# Side-chain changes in a minibinder against a thioredoxin domain-containing protein

The target was a thioredoxin domain-containing protein, or possibly one domain of it: MNGKVSRNPMSIRTHLQSKDLERIQDNYIIFGYTPFCGTCKLAEKMLDIVNMSLKLDILKLDLNYYESLSTQYKISSVPVLIIVKDNEVVDTIFRFESVTSIYEILSKSIDE

The starting design was a minibinder of 94 residues: NDGKHIVKVREEDKNGNIAEGILIVEGGGKKVKIDIKIKPKEDNLSPDQRKEIEDAKKFSEDFLKFLARKGASPDDLRPLLAFILRILLDMVNQ

A model of the two together, with the target as the first chain:
């Protein structure tokens, strides 16, 4: 036994809705947006282009309906990418500088 | 040409806007050229809209070159180019 497994009672799954949980497993990406965020629309297009190649599981969440998620993980702006591995947040990305840079960030996250 | 692959895609939307892309890959990715052209039916894009479309075009061209240089096949690149052209046309209509 490798010692006790630490379970965070505030795990990211406790901040999601049941419909979201049906669509994901342990590794996925959250794209956080709000409906009237102009920069979010371009960021979503960049992400969709990248995901044509990477085919990751992506939850696109209107953060107006996920306040506890934003509070827990200190999400202060949109757009945002939240990288989840083994049901734990391992990174948050607020800058959508290029399609290639997003590809490299996400590609490295799945290779681990 | 041996090892030269040309991917051409043309998309037209319901409003008569046209987007075309030509991707040329030689030597398994050693030499890559991409040209994307957007031909709006009416020239009524705002300066901000033009900038957003040009930025997205540049990002998309850079990404296609990146993947081609990593050895992505023409069969994989064609649907991606088509998807990119549809995104660019959607931006024309925004």
């Amino acid at each position: 036994m490798n010692g006790k497994v630490s379970r965070n009672p505030m795990s990211i799954r406790t901040h999601l809705q049941s419909k979201d949980l049906e669509r994901i497993q342990d590794n996925y990406i959250i794209f956080g947006y709000t409906p009237f965020c102009g920069t979010c629309k371009l960021a979503e297009k960049m992400l969709d282009i990248v995901n044509m190649s990477l085919k990751l599981d992506i939850l696109k969440l209107d953060l107006n309906y996920y306040e506890s998620l934003s509070t827990q993980y200190k999400i202060s702006s949109v757009p945002v990418l939240i990288i989840v591995k083994d049901n734990e947040v391992v990174d948050t990305i607020f800058r959508f500088e290029s399609v290639t840079s997003i590809y490299e960030i996400l590609s490295k996250s799945i290779d681990e | 040409n041996d090892g030269k692959h040309i991917v051409k895609v043309r998309e037209e939307d319901k409003n008569g806007n046209i987007a075309e892309g030509i991707l040329i890959v030689e030597g398994g990715g050693k030499k890559v050229k991409i040209d994307i052209k957007i031909k709006p039916k009416e020239d009524n894009l705002s300066p901000d809209q033009r900038k957003e479309i040009e930025d997205a075009k540049k990002f998309s061209e850079d990404f296609l070159k990146f993947l081609a240089r990593k050895g992505a096949s023409p069969d994989d690149l064609r649907p991606l180019l088509a998807f990119i052209l549809r995104i660019l046309l959607d931006m024309v209509n925004q």

The site was mostly helical. One stretch of the target presented hydrophobic Leu42, Met46, Ile49, Val50 and Met52 among polar Lys45, Asp48 and Ser53. Another supplied the loop residue Ser98, followed by helical Val99, Thr100, Tyr103 and Glu104.

The starting binder met this surface with two helices. Phe59, Phe63, Phe66 and Leu67 of its first helix covered the region around target Val99 and Tyr103. Leu80, Phe83, Ile84, Ile87 and Met91 of its second helix lay along the target from Lys45 to Met52.

All structures and outcomes here came from computational prediction, and none was measured. Each design was made from, and compared with, the best one so far, called the current lead.

## 1. F59D and F63Y

In summary, F59D with F63Y was a large predicted improvement over the start. In the binder's first helix, Phe59 had rested against target Met46 and Val99. Asp59 lay against Ser98 and Val99 instead and formed a hydrogen bond to the Val99 backbone. Binder Tyr63 kept the phenylalanine's contacts with target Ile49, Val99 and Tyr103, exchanged Val50 for Thr100, and added a hydrogen bond to Ser53.

Pairing polar groups while keeping a ring on the hydrophobic patch plausibly explained the gain, although this design could not divide the credit. It became the current lead, and both changes were carried forward.

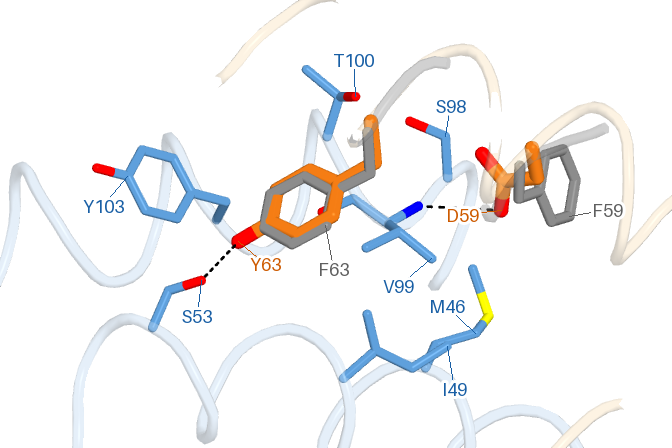
F63Y and F59D, with old side chains in gray, new ones in orange, and target residues including Ile49, Ser53, Ser98, Val99 and Tyr103 in blue. Here and below, any dashes link polar atoms that lie close in one sampled model; the discussion ignores those that don't recur across predictions.

## 2. D62T and L80Y

The predicted outcome of D62T with L80Y was a much less stable complex. Binder Asp62, in the first helix, had only grazed target Thr100, while Leu80, in the second, had rested on target Met52. The variant could not be placed reliably, so its contacts were unknown. Tyrosine may have been too bulky, or threonine may have weakened the helix. Neither change was kept.

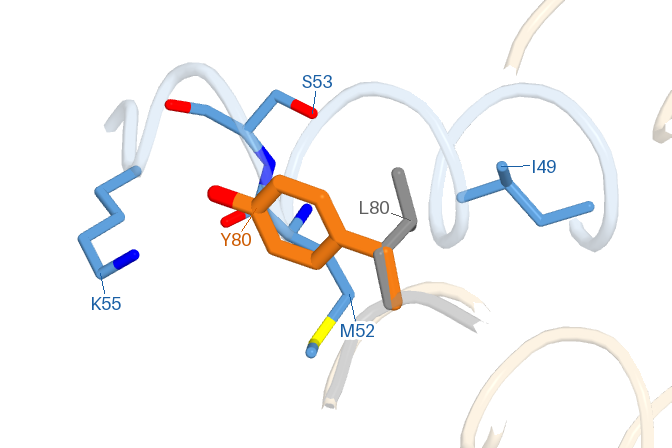
L80Y overlaid on the earlier design's pose, near target Ile49, Met52, Ser53 and Lys55.

## 3. R10F and P79K

When modeled, R10F with P79K appeared to leave binding about the same. Binder position 10, in the first strand, made no consistent contact with the target as either arginine or phenylalanine. In the second helix, Lys79 only brushed target Met52, as Pro79 had. Both positions were probably too peripheral for these changes to matter, and the current lead stood.

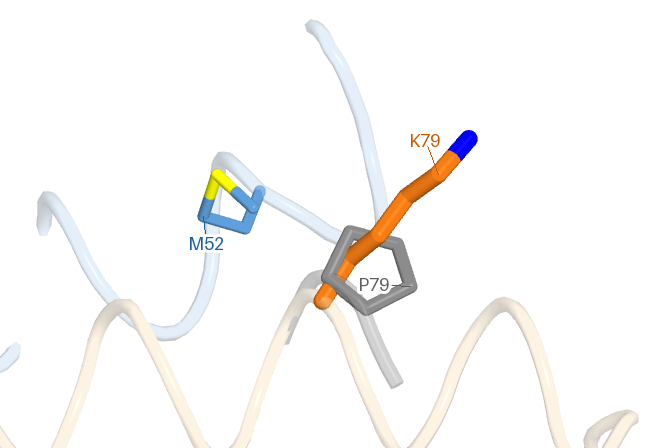
P79K beside target Met52.

## 4. F83I

F83I amounted to a large predicted setback. From the binder's second helix, Phe83 had spread across target Asp48, Ile49 and Met52. With isoleucine, no dependable binding arrangement emerged. Isoleucine is hydrophobic too, but it is shorter and branches near the backbone, so the reach and flat face of the ring probably mattered. Phe83 stayed.

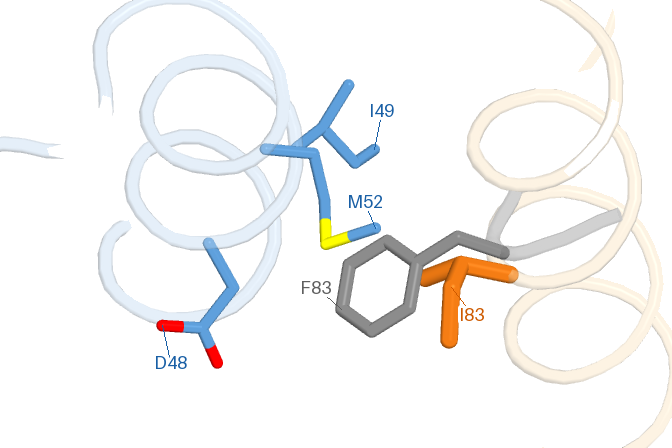
F83I with target Asp48, Ile49 and Met52.

## 5. D59E and L80F

The computed outcome of D59E with L80F was a strongly destabilized complex. Binder Asp59 had hydrogen-bonded to the backbone of target Val99, and binder Leu80 had touched target Met52, but the variant's placement was uncertain. Glutamate keeps the charge while extending it by one carbon, which could have spoiled the bond's geometry. A ring at position 80 could equally have crowded the interface. Both changes were dropped.

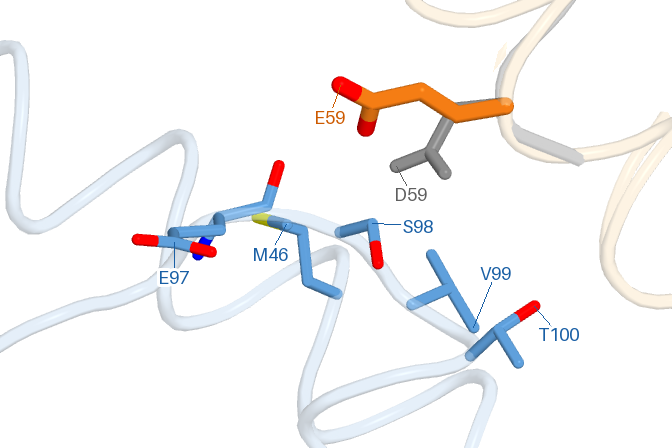
D59E superimposed on the earlier design's pose, with target Met46, Glu97, Ser98, Val99 and Thr100.

## 6. Y63L and F83N

This design modeled Y63L with F83N, and the pair appeared to impair binding severely. Binder Tyr63 and Phe83 had both met target Ile49, one from each helix, and their replacements gave no trustworthy pose. Leucine cannot reproduce the hydrogen bond to target Ser53, and asparagine offers little hydrophobic surface, so either loss might have been enough. The current lead kept both rings.

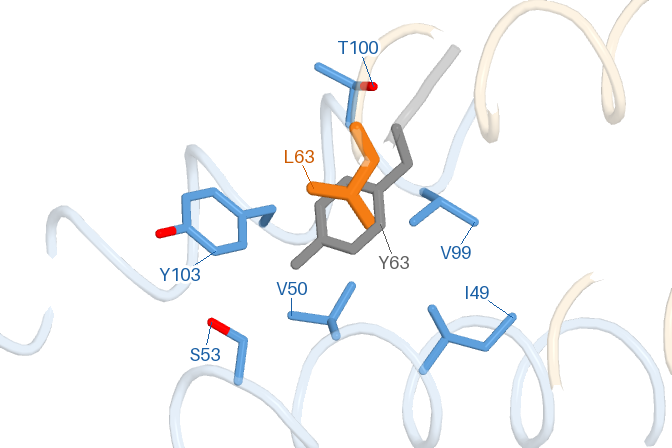
Y63L among target Ile49, Val50, Ser53, Val99, Thr100 and Tyr103.

## 7. D62S and F83V

In short, D62S with F83V was a major setback in the prediction. Binder Asp62 had scarcely reached target Thr100, whereas binder Phe83 had covered target Asp48, Ile49 and Met52. The new contacts could not be established. Valine was the likelier cause, since isoleucine alone at that position had been so costly, but serine could have contributed. Neither was adopted.

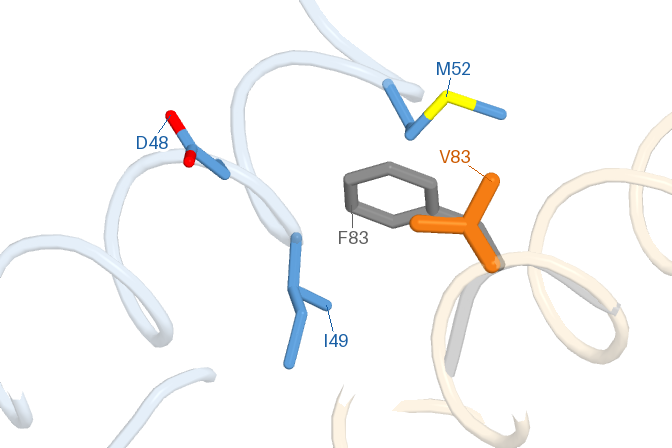
F83V laid onto the earlier design's pose, facing target Asp48, Ile49 and Met52.

## 8. Y63S

Y63S was predicted to destabilize the complex greatly. Binder Tyr63 had bridged the two stretches of the site, reaching target Ile49 and Ser53 on one side and Val99, Thr100 and Tyr103 on the other. With serine, the binder found no well-defined position. Serine retains a hydroxyl, but without the ring it presumably could neither fill that space nor reach target Ser53. Tyr63 was retained.

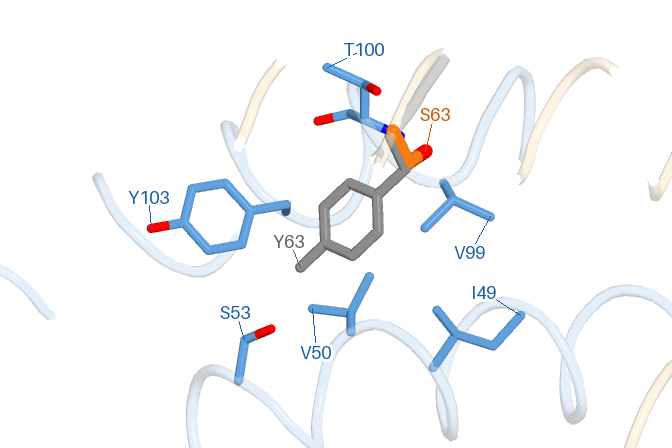
Y63S on the earlier design's pose, with target residues including Ile49, Ser53, Val99 and Tyr103.

## 9. Y63Q and I84V

Modeled together, Y63Q and I84V appeared to weaken binding sharply. Binder Ile84, in the second helix, had leaned on target Ile49, as had binder Tyr63. The variant's pose was too uncertain to interpret. Glutamine can form hydrogen bonds but lacks an aromatic face, and valine is a carbon smaller than isoleucine, so both may have thinned the packing around Ile49. The current lead was unchanged.

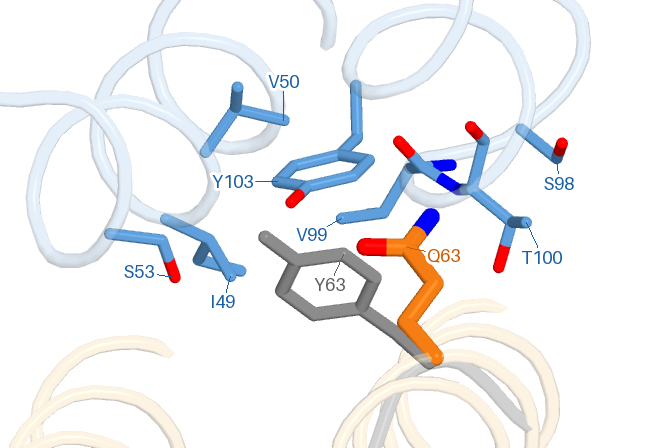
Y63Q overlaid on the earlier design's pose, among target residues including Ile49, Ser53, Val99 and Tyr103.

## 10. F83D

The summary for F83D was a large computed setback. Where binder Phe83 had lain over target Asp48, Ile49 and Met52, aspartate yielded no reliable pose. It would have put a negative charge beside an acidic residue and a hydrophobic patch. Uncharged isoleucine had also fared badly, however, so loss of the ring may have been explanation enough. The change was discarded.

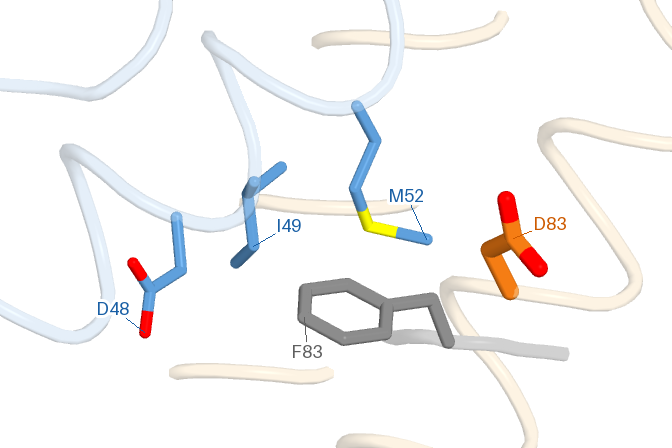
F83D beside target Asp48, Ile49 and Met52.

## 11. L80W

The modeled outcome of L80W was a far less stable complex. Binder Leu80 had sat against target Met52, and the tryptophan variant could not be positioned with confidence. This single change suggested that there was little room for a large ring. The designs carrying tyrosine or phenylalanine here agreed with that reading, although each had included a second change. Leu80 stayed.

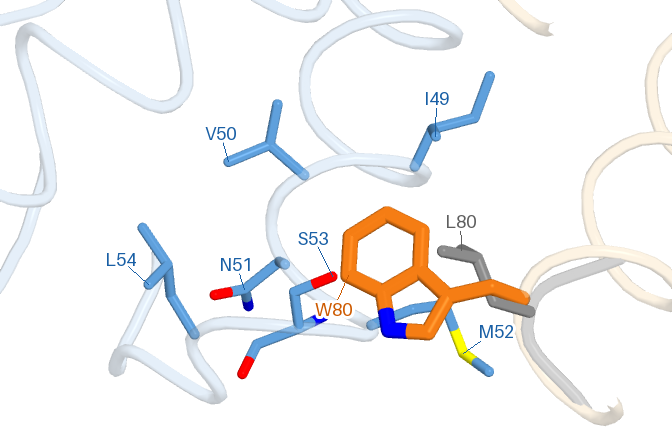
L80W superimposed on the earlier design's pose, along target residues Ile49 through Leu54.

## 12. D59A and I84R

What was modeled here was D59A with I84R, and it appeared to impair binding greatly. Binder Asp59 had met target Ser98 and Val99, and binder Ile84 had met target Ile49. No credible arrangement replaced those contacts. Alanine's side chain cannot hydrogen-bond, while arginine would bring a long, charged group to a hydrophobic contact. Either could have been responsible, and neither was kept.

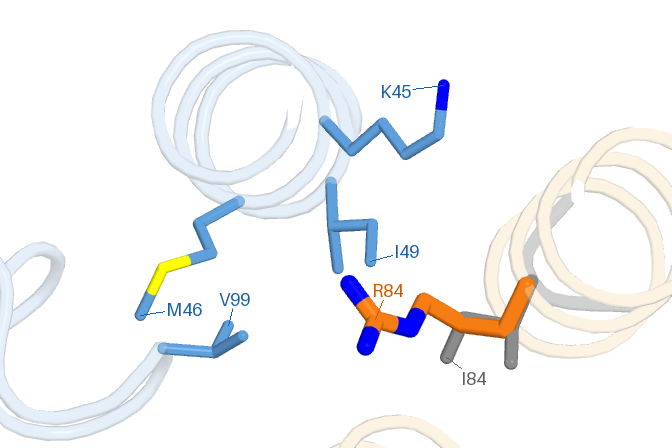
I84R laid onto the earlier design's pose, near target Lys45, Met46, Ile49 and Val99.

## 13. Y63N

Y63N came out as a large predicted setback. Binder Tyr63 had combined broad packing with a hydrogen bond to target Ser53, whereas asparagine left the binder's placement unresolved. As with serine, a small polar group seemed a poor substitute for the ring. The starting design had been placed on the target with phenylalanine here, which also pointed to the value of aromatic bulk. The current lead stood.

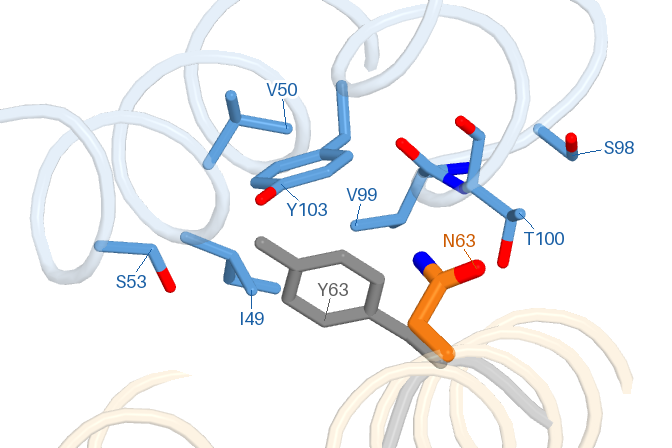
Y63N on the earlier design's pose, surrounded by target residues including Ile49, Ser53, Val99 and Tyr103.

## 14. I84A

The outcome computed for I84A was a severe loss of complex stability. Binder Ile84 had touched only target Ile49, yet trimming it to alanine left no dependable pose. Alanine suits helices well, so lost packing, against the target or within the binder, was the more plausible cause. A modest footprint evidently need not mean a minor role. Ile84 was retained.

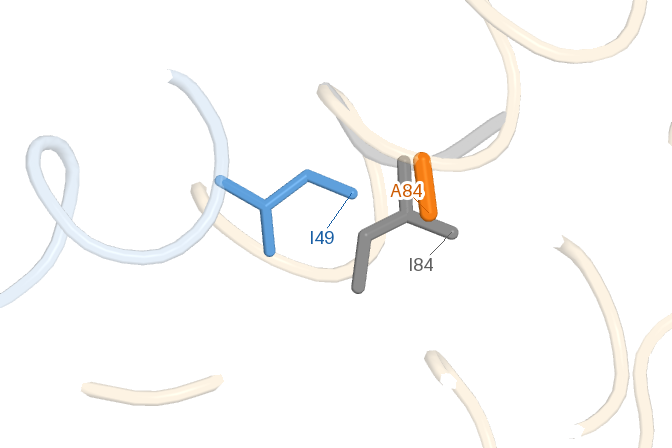
I84A overlaid on the earlier design's pose, opposite target Ile49.

## 15. A56L

In the model, A56L appeared to enhance binding. Ala56, in the binder's first helix, had made no lasting contact with the target. Leu56 reached target Leu42, Lys45 and Ile49. The longer side chain probably helped by covering more nonpolar surface, which even lysine offers along its carbon chain, while remaining comfortable in a helix. This design became the current lead, carrying A56L forward with F59D and F63Y.

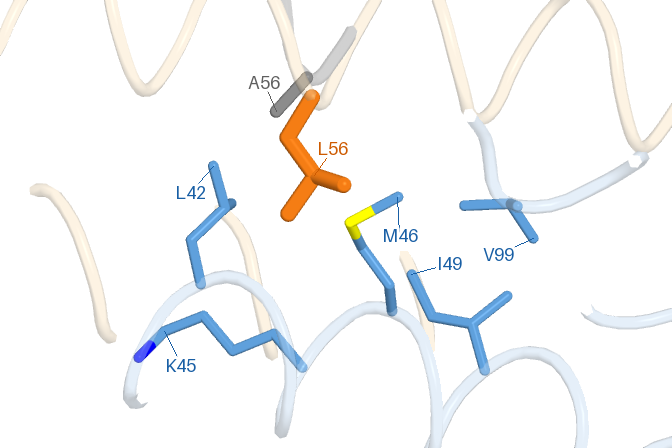
A56L with target Leu42, Lys45, Met46, Ile49 and Val99.

## 16. Q94H

In summary, Q94H was predicted to be roughly neutral. The binder's last residue lay in a loop and had no persistent contact with the target as either glutamine or histidine. With no interaction gained or lost, the similar result was unsurprising. The change was not carried forward.

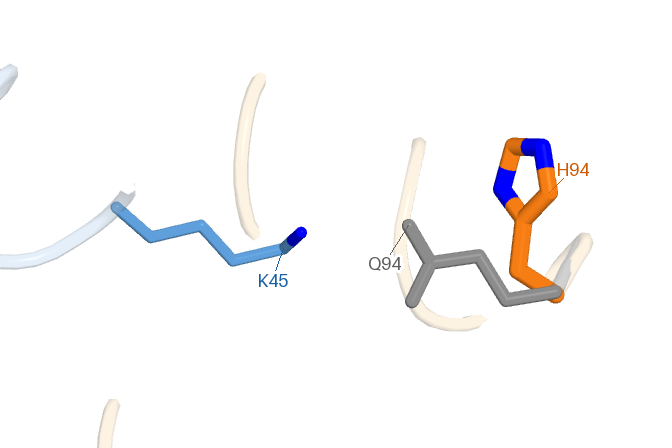
Q94H shown with target Lys45.

## 17. E52I

E52I left the predicted stability of the complex essentially unchanged. Glu52, in the binder's first helix, had rested against target Leu42, and Ile52 did the same. Glutamate's carbon chain may already have supplied what this contact needed, leaving little to gain from a fully hydrophobic residue. The current lead kept Glu52.

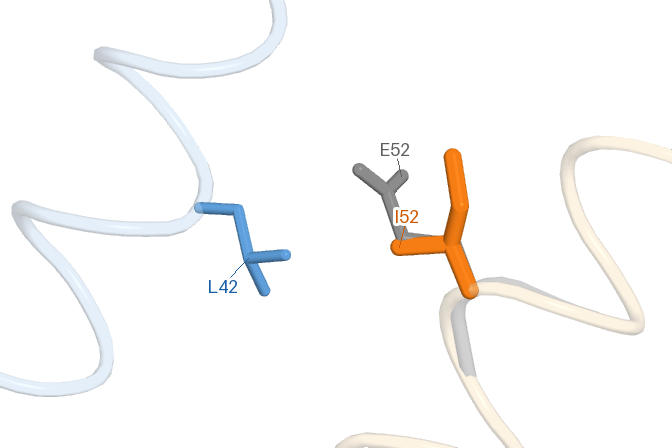
E52I beside target Leu42.

## 18. D59I

This design modeled D59I, which appeared to impair binding. Binder Ile59 still touched target Val99 but lost aspartate's hydrogen bond to that residue's backbone and its contact with target Ser98. Elsewhere, binder Glu52 lost contact with target Leu42. Made alone, this change supported a contribution from Asp59 itself, probably through a polar interaction that hydrophobic packing could not replace. Asp59 stayed.

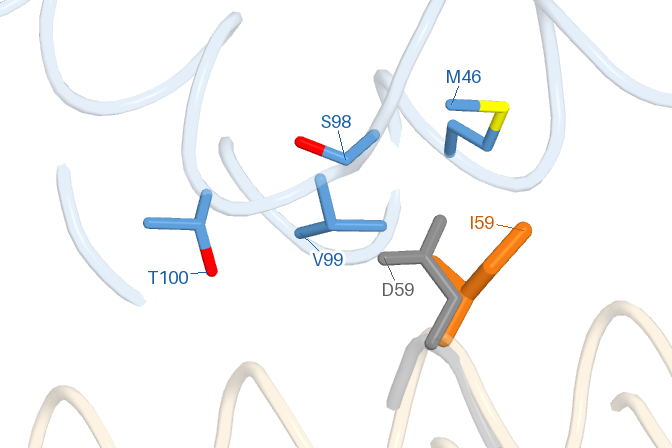
D59I with target Met46, Ser98, Val99 and Thr100.

## The final design and what the target wants

The best design overall was design 15, which combined A56L, F59D and F63Y: NDGKHIVKVREEDKNGNIAEGILIVEGGGKKVKIDIKIKPKEDNLSPDQRKEIEDLKKDSEDYLKFLARKGASPDDLRPLLAFILRILLDMVNQ

Its interface was modeled with confidence, and it was predicted to bind far better than the start.

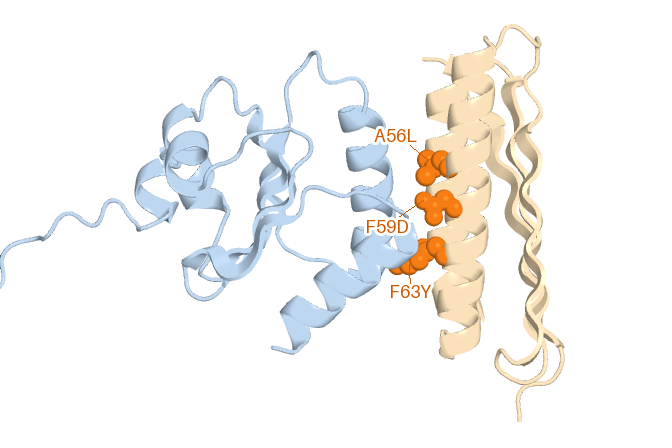
The whole final complex, with the target in pale blue, the binder in pale orange, and side chains that differ from the start as orange spheres.

The predictions favored a binder that surrounded target Ile49 with well-fitted hydrophobic side chains and added hydrogen bonds nearby. On the binder's first helix, that meant leucine at 56 to reach target Leu42, Lys45 and Ile49, aspartate at 59 to meet the backbone of target Val99, and tyrosine at 63 to span the site and bond to target Ser53. Tyrosine's advantage over phenylalanine was never isolated.

On the second helix, they favored leucine at 80 against target Met52, phenylalanine at 83 across target Asp48, Ile49 and Met52, and isoleucine at 84 against Ile49. Binder Phe66, Leu67, Ile87 and Met91 also lined the interface but were never varied, while the changes at 10, 52, 79 and 94 made little difference.

The predictions argued against replacing the binder's rings at 63 and 83 with smaller side chains, putting a bulky aromatic residue at 80, shrinking 84 to alanine, or trading the hydrogen-bonding aspartate at 59 for a purely hydrophobic residue.